# Side-chain swaps in a minibinder for a Chloroflexota alkylhydroperoxidase

Target alkylhydroperoxidase: MMQSFRRRIYGSFREMATDLVWPLRHRARLRRAMRGGLVSPQFRERLMMAVTAVNQCRYCASFHTHESARVGLPQNEIRALLAGELALAPEEELPALLFAQHYAERNGRPDPVTRQSLQTTYGAARAEAIETVLRLIRMGNLLGNSTDWLLYKISYGRWGKND

Starting minibinder, 89 residues: MKFKFFRIKNLSDFLEAALEILSYALENGSAYLDFADGDDDYDFDPDDEDGYVLIEFEADIVAYALFPKLFDFLLFPDDGDRYFVLKEN

The two are predicted to dock like this:
């Protein structure tokens, strides 16, 4: 079986190391995003699921399914988010969830106009917090997918593939 | 059946809890866990059993989940102690 690994991974150790260093250098931004009240736990989990649905990290999908349930998201909404569907999400969060999908599709490099629209909608501080959350979950997605890629390669395709 | 409570005050406590939780999950295929976060808005009390949100994690998911919990602990040391709960059979 010669099926290629299609999920997004880190292209190099250097790329991965650069991502892992970022949170250490930006603790104040992380604290504002994760502890500053700008993004509720429910909103954070919806954002993380929206990114995860694009990047298809199985570890992140399973872990955040449980964290989403812990903060009160219903199972039908969780399943919809993982399928890339936003119809059950709160209306006020939709621009951010669409931005989350765009962010993931652009591999963490969103269009400047689309980023500006986020800032116009939520204000500068909340938009920064939203994008910080997306950065964290993308890091988690790529780490998980890179782990699966490694397992897939060393097991000759027996492990690490999630159809 | 019994509950194990892990108070995480430092990295050594984290590593000990993580090893015990992962060992249990590997031996049993899964583990029922509550990874109570350090959020000031969620008051975790080890003496209040009604406050646990026990979720079943398969063993490979347990191994992965410990990473975001370690990440949180290392990056937000001012949030105080963390508490993990493991339900044993």
């Amino acid at each position: 079986m010669m099926q290629s690994f299609r999920r997004r991974i880190y292209g190099s150790f250097r790329e991965m190391a650069t991502d892992l260093v970022w949170p250490l250098r930006h603790r104040a931004r992380l604290r504002r995003a994760m502890r500053g009240g700008l993004v509720s736990p429910q909103f954070r989990e919806r954002l993380m699921m929206a990114v995860t649905a694009v990047n298809q990290c199985r570890y992140c999908a399973s872990f955040h399914t449980h964290e989403s349930a812990r903060v009160g998201l219903p199972q039908n909404e969780i399943r919809a988010l993982l399928a890339g569907e936003l119809a059950l999400a709160p209306e006020e969060e939709l621009p951010a969830l669409l931005f989350a999908q765009h962010y993931a599709e652009r591999n963490g490099r969103p269009d400047p106009v689309t980023r500006q629209s986020l800032q116009t909608t939520y204000g500068a501080a909340r938009a920064e917090a939203i994008e910080t959350v997306l950065r964290l979950i993308r890091m988690g997605n790529l780490l998980g997918n890179s782990t699966d890629w490694l397992l897939y390669k060393i097991s000759y395709g027996r492990w690490g593939k999630n159809d | 059946m019994k509950f194990k409570f892990f108070r995480i005050k430092n990295l050594s406590d984290f590593l000990e809890a993580a090893l015990e939780i992962l060992s249990y999950a590997l031996e049993n295929g899964s583990a029922y866990l509550d990874f109570a976060d350090g959020d000031d808005d969620y008051d975790f009390d080890p003496d209040d059993e009604d406050g646990y949100v026990l979720i079943e994690f398969e063993a490979d998911i347990v191994a992965y989940a410990l990473f975001p919990k370690l990440f949180d602990f290392l990056l937000f040391p001012d949030d105080g102690d963390r508490y993990f709960v493991l339900k044993e059979n």

The site is mostly helical. The binder's second helix lies across target Tyr59, Cys60 and Phe63, while its strands meet target His66 and Arg70. The loop after that helix reaches a patch where target Leu30 and Met34 sit beside the positively charged Arg31 and Arg35.

All structures and changes in binding here come from computation, not experiment. Each candidate makes one swap in the running best, which at first is the starting design.

## Candidate 1: Tyr64 to Phe

Binder Tyr64, in the second helix, rests against target Tyr59 and Cys60 and hydrogen-bonds to the backbone of Gly140. Modelled in complex with the target, the Phe variant seems no different as a binder.

The ring keeps its nonpolar neighbours and adds target Phe63, but the hydrogen bond goes, suggesting that the hydroxyl contributes little. Tyr64 stays.

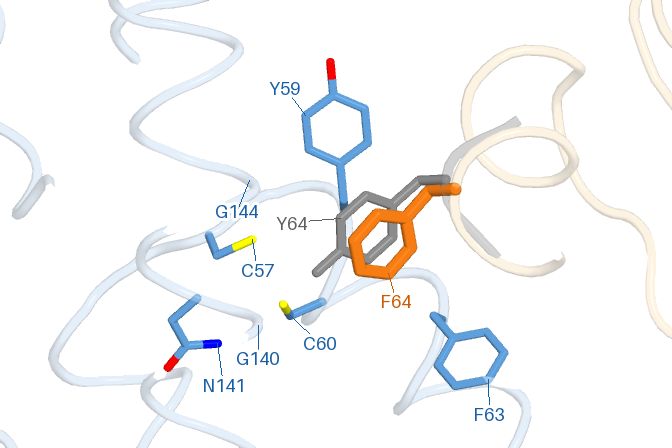
Binder Tyr64 (gray) to Phe (orange), with target residues including Tyr59, Cys60, Phe63 and Gly140 in blue. Each close-up shows one of several predicted models, with close polar atoms joined by dashes; some don't hold up in repeat predictions, and the text doesn't count them.

## Candidate 2: Phe76 to Asp

Binder Phe76, in the loop after the second helix, lies against target Leu30, Arg31, Met34 and Arg35. The Asp variant shows a predicted loss in affinity.

Asp76 forms a salt bridge with target Arg31 but gives up the ring's packing. Arginine has a hydrocarbon stem as well as a charged tip, and covering these stems and their nonpolar neighbours is probably worth more than pairing a charge. Phe76 stays.

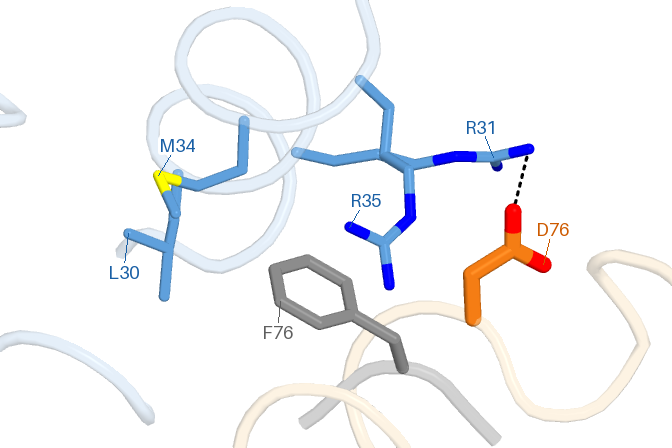
Binder Phe76 to Asp, beside target Leu30, Arg31, Met34 and Arg35.

## Candidate 3: Ile55 to Met

Binder Ile55, on the third strand, touches target His66. With Met in place, predicted binding is stronger than for the running best.

Met55 reaches target Thr65 as well as His66, and His66 gains hydrogen bonds to binder Asp34 and the backbone of binder Val53. The longer, unbranched side chain may let the strands settle better against the target helix. Met55 is carried forward.

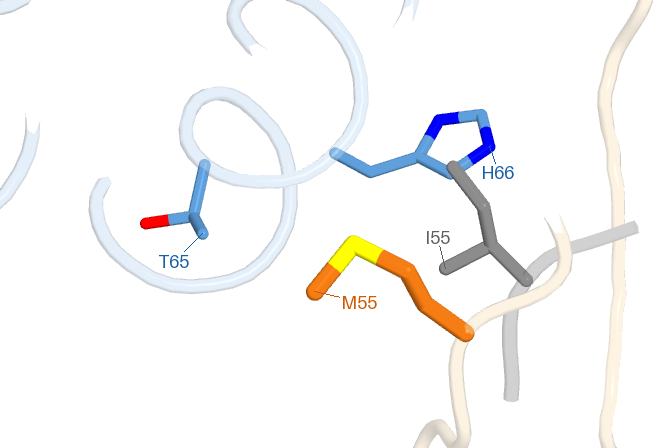
Binder Ile55 to Met, beside target Thr65 and His66.

## Candidate 4: Phe76 to Asp

In the design carrying Met55, the binder's loop residue Phe76 contacts target Leu30, Arg31 and Arg35. Against the running best, the Asp variant loses heavily on predicted affinity.

The binder cannot be placed reliably on the target, so there are no new contacts to interpret. Loss of the ring's nonpolar cover is again a plausible cause, and the swap is dropped.

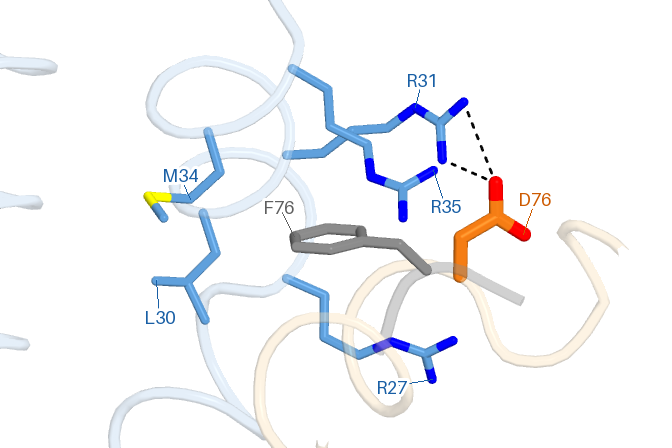
Binder Phe76 to Asp, with target Arg27, Leu30, Arg31, Met34 and Arg35.

## Candidate 5: Phe6 to Tyr

Binder Phe6, on the first strand, has no consistent contact with the target. The Tyr variant's computed affinity is maintained.

Tyr6 finds no lasting partner there either, so its added hydroxyl presumably has nothing to offer the interface. Phe6 stays.

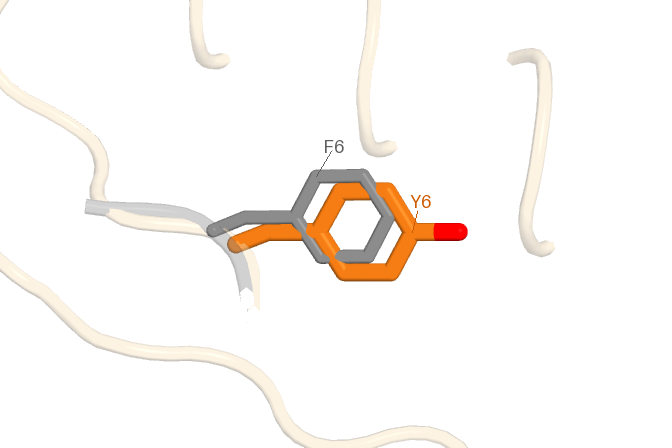
Binder Phe6 to Tyr, with no target residue near enough to draw.

## Candidate 6: Tyr64 to Leu

Binder Tyr64 still meets target Tyr59 and Cys60 from the second helix and bonds to the Gly140 backbone. With Leu here, interaction with the target is expected to be disfavoured.

Leu64 keeps only target Tyr59. Since Phe gives up the hydrogen bond at no apparent cost, the likelier problem is that a shorter, branched side chain cannot fill the space of a flat ring. The swap is dropped.

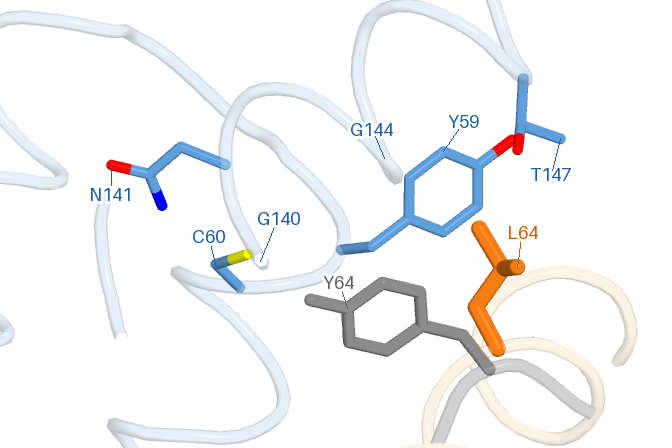
Binder Tyr64 to Leu, near target Tyr59, Cys60 and Gly140.

## Candidate 7: Asp60 to Glu

Binder Asp60, in the second helix, forms a salt bridge with target Arg58 and leans on Tyr59. In the modelled complex, the Glu variant appears to bind about equally well.

Glu60 preserves both interactions, probably because the flexible arginine accommodates an acid one carbon longer. Asp60 stays.

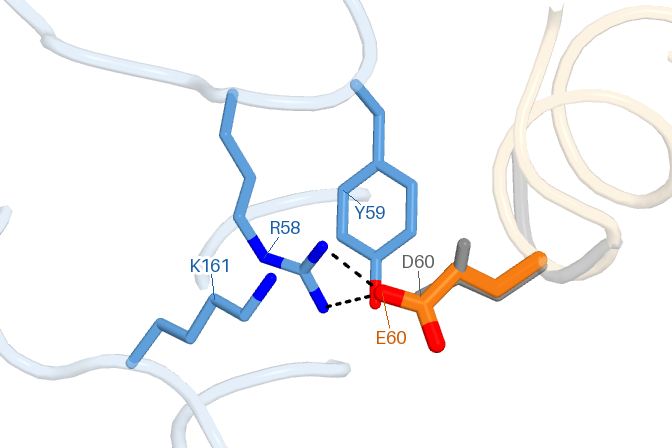
Binder Asp60 to Glu, with target Arg58, Tyr59 and Lys161.

## Candidate 8: Val53 to Gln

Binder Val53, in a loop, touches target Ala69 and Arg70, and its backbone hydrogen-bonds to His66. Assessed against the target, the Gln variant gives essentially no change in predicted affinity.

Gln53 lies along target Arg70 and hydrogen-bonds to it, but lets go of Ala69 and His66. Other contacts shift too: target His66, for example, trades its bond to binder Asp34 for one to the backbone of binder Glu56. Gains and losses may cancel, and Val53 stays.

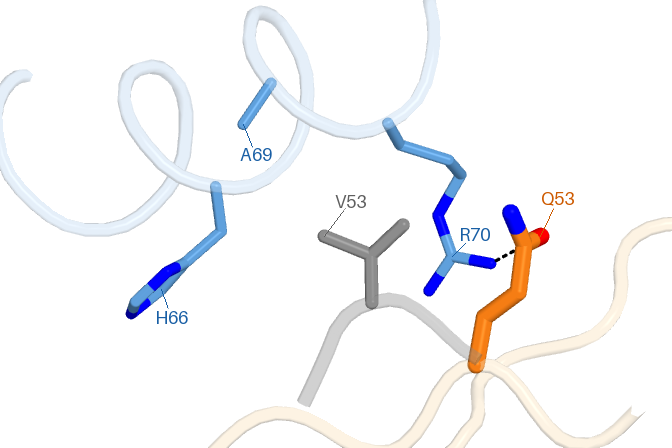
Binder Val53 to Gln, beside target His66, Ala69 and Arg70.

## Candidate 9: Asp39 to Tyr

Binder Asp39 sits in an acidic loop and has no stable partner on the target. With Tyr in place, binding is computed to be stronger than for the running best.

Tyr39 lies against target Arg35, while binder Asp40 and Asp41 gain salt bridges to target Arg44 and Arg70, respectively. An aromatic ring offers arginine a broad surface, and this contact may also steady the loop so that its remaining acids find partners. Tyr39 is carried forward.

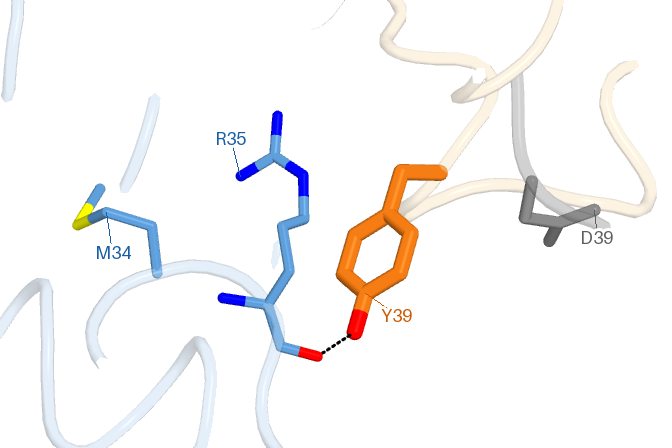
Binder Asp39 to Tyr, beside target Met34 and Arg35.

## Candidate 10: Pro68 to Val

Binder Pro68, within the second helix, touches target Phe63. Against the running best, the Val variant wins on predicted affinity.

Val68 touches the same ring, while binder Ala36 now meets target Arg70 and binder Leu75 meets target Leu24. Proline lacks the backbone amide hydrogen that a helix uses for bonding, so replacing it may improve the helix's shape and fit while keeping the position nonpolar. Val68 is carried forward.

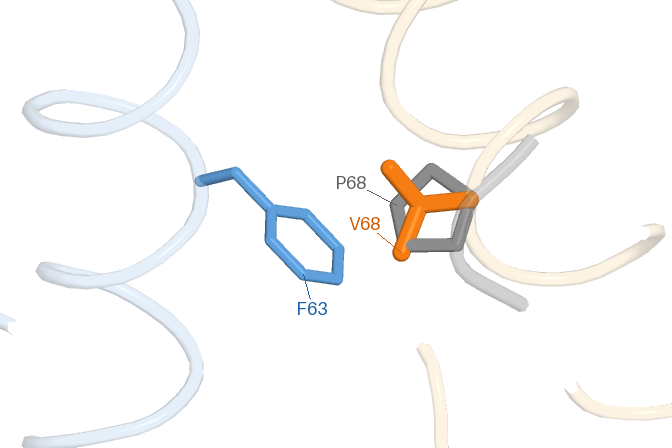
Binder Pro68 to Val, beside target Phe63.

## Candidate 11: Tyr64 to Phe

One helical turn from the new Val68, binder Tyr64 retains its contacts with target Tyr59, Cys60 and the Gly140 backbone. The Phe variant's predicted affinity holds steady.

Phe64 keeps the packing and loses the hydrogen bond, again suggesting that the ring does most of the work. Tyr64 stays.

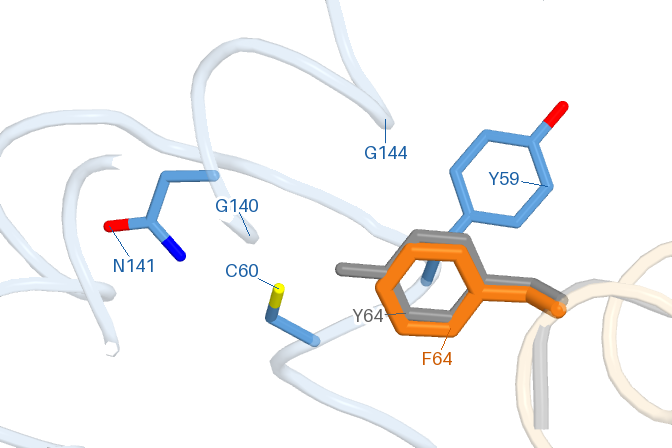
Binder Tyr64 to Phe, near target Tyr59, Cys60 and Gly140.

## Candidate 12: Gly51 to Asp

Binder Gly51, in a loop, only grazes target Arg70. With Asp here, interaction with the target is expected to be unaffected.

Asp51 makes a backbone hydrogen bond to that arginine but no salt bridge. An exposed bond competes with water, which may explain the lack of benefit. Gly51 stays.

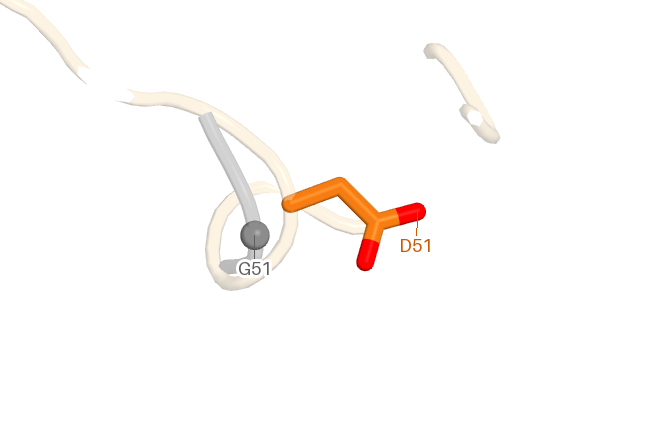
Binder Gly51 to Asp, with no target residue within drawing range.

## Candidate 13: Asp40 to Asn

Binder Asp40, in the acidic loop, pairs with target Arg44 but also sits near the negative charge of target Glu67. Modelled with the target, the Asn variant seems neither a stronger nor a weaker binder.

Neutral Asn40 merely brushes target Pro41 and Arg44. Removing the charge takes away an attraction and a repulsion together, and these plausibly offset each other. Asp40 stays.

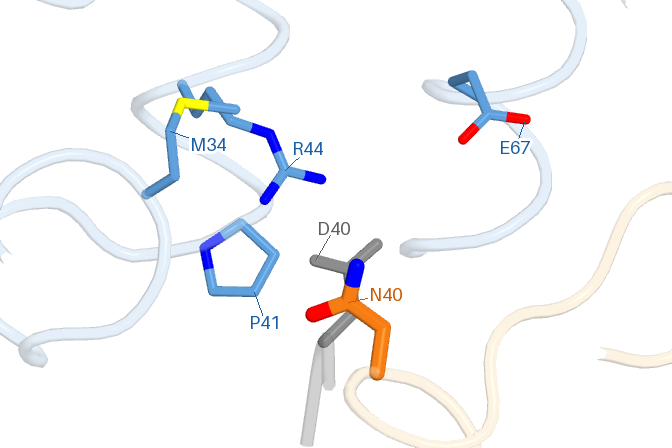
Binder Asp40 to Asn, with target Met34, Pro41, Arg44 and Glu67.

## Candidate 14: Ala36 to Leu

Binder Ala36, on the second strand, contacts target Arg70. The Leu variant shows no appreciable change in computed affinity.

Leu36 meets the same arginine. Binder Phe35 and Leu75 pick up target Phe63 and Leu30, respectively, but binder Asp40 loses its salt bridge to target Arg44. The extra bulk seems to exchange one benefit for another, and Ala36 stays.

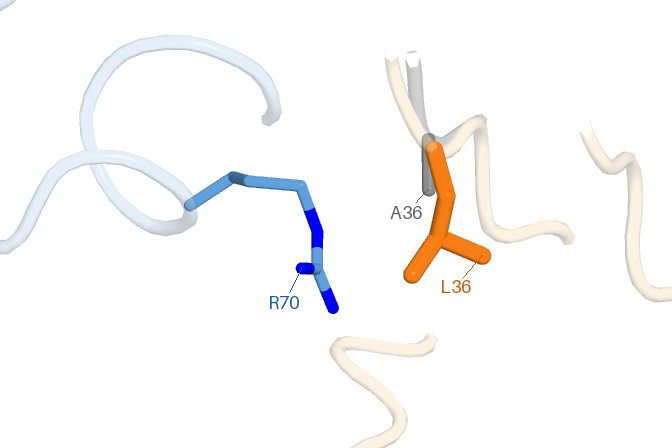
Binder Ala36 to Leu, beside target Arg70.

## Candidate 15: Tyr64 to Trp

Binder Tyr64 reaches from the second helix to target Tyr59, Cys60 and the Gly140 backbone. The Trp variant's affinity is predicted to be maintained.

Trp64 keeps target Tyr59 and Cys60 and spreads over Gly140, Leu143 and Gly144, without the hydrogen bond. There appears to be room for a larger ring but no clear reward for it. Tyr64 stays.

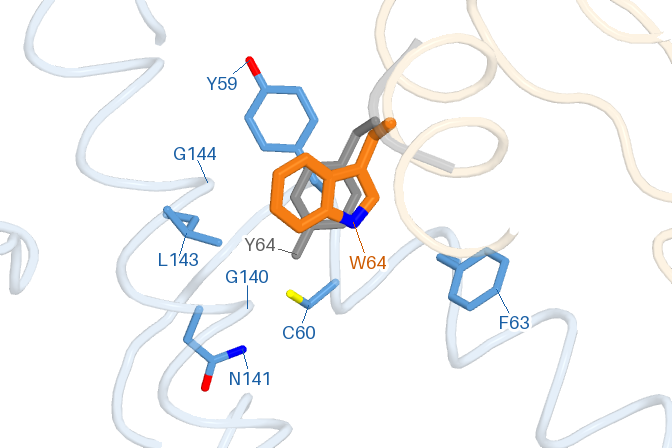
Binder Tyr64 to Trp, near target Tyr59, Cys60, Gly140, Leu143 and Gly144.

## The resulting design

The overall best combines Ile55 to Met, Asp39 to Tyr and Pro68 to Val. It is predicted to bind far better than the starting design, and its interface is modelled with confidence.

Final sequence: MKFKFFRIKNLSDFLEAALEILSYALENGSAYLDFADGYDDYDFDPDDEDGYVLMEFEADIVAYALFVKLFDFLLFPDDGDRYFVLKEN

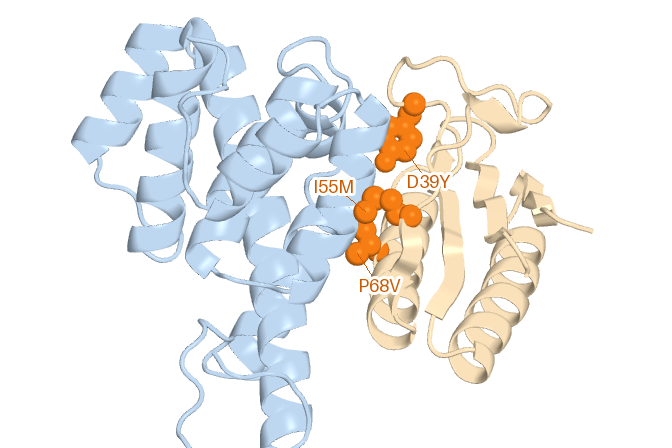
The whole final complex, with the target pale blue, the binder pale orange and the side chains that differ from the start as orange spheres.

## What this target wants from a binder

The predictions favour nonpolar cover around target Tyr59, Cys60 and Phe63. That means an aromatic ring at binder position 64, where Tyr, Phe and Trp all serve, and Val over Pro at helical position 68. Against target Thr65 and His66, they prefer flexible Met to branched Ile at binder position 55.

Around target Arg31 and Arg35, they favour aromatic rings at binder positions 76 and 39 over Asp, despite the positive charge. Binder Asp34, Asp60 and Asp79 supply salt bridges alongside this packing, although the new polar contacts tried at positions 51 and 53 bring no predicted gain.

The swaps to avoid, by these predictions, are Leu at binder position 64 and especially Asp at 76, both of which remove a well-seated ring.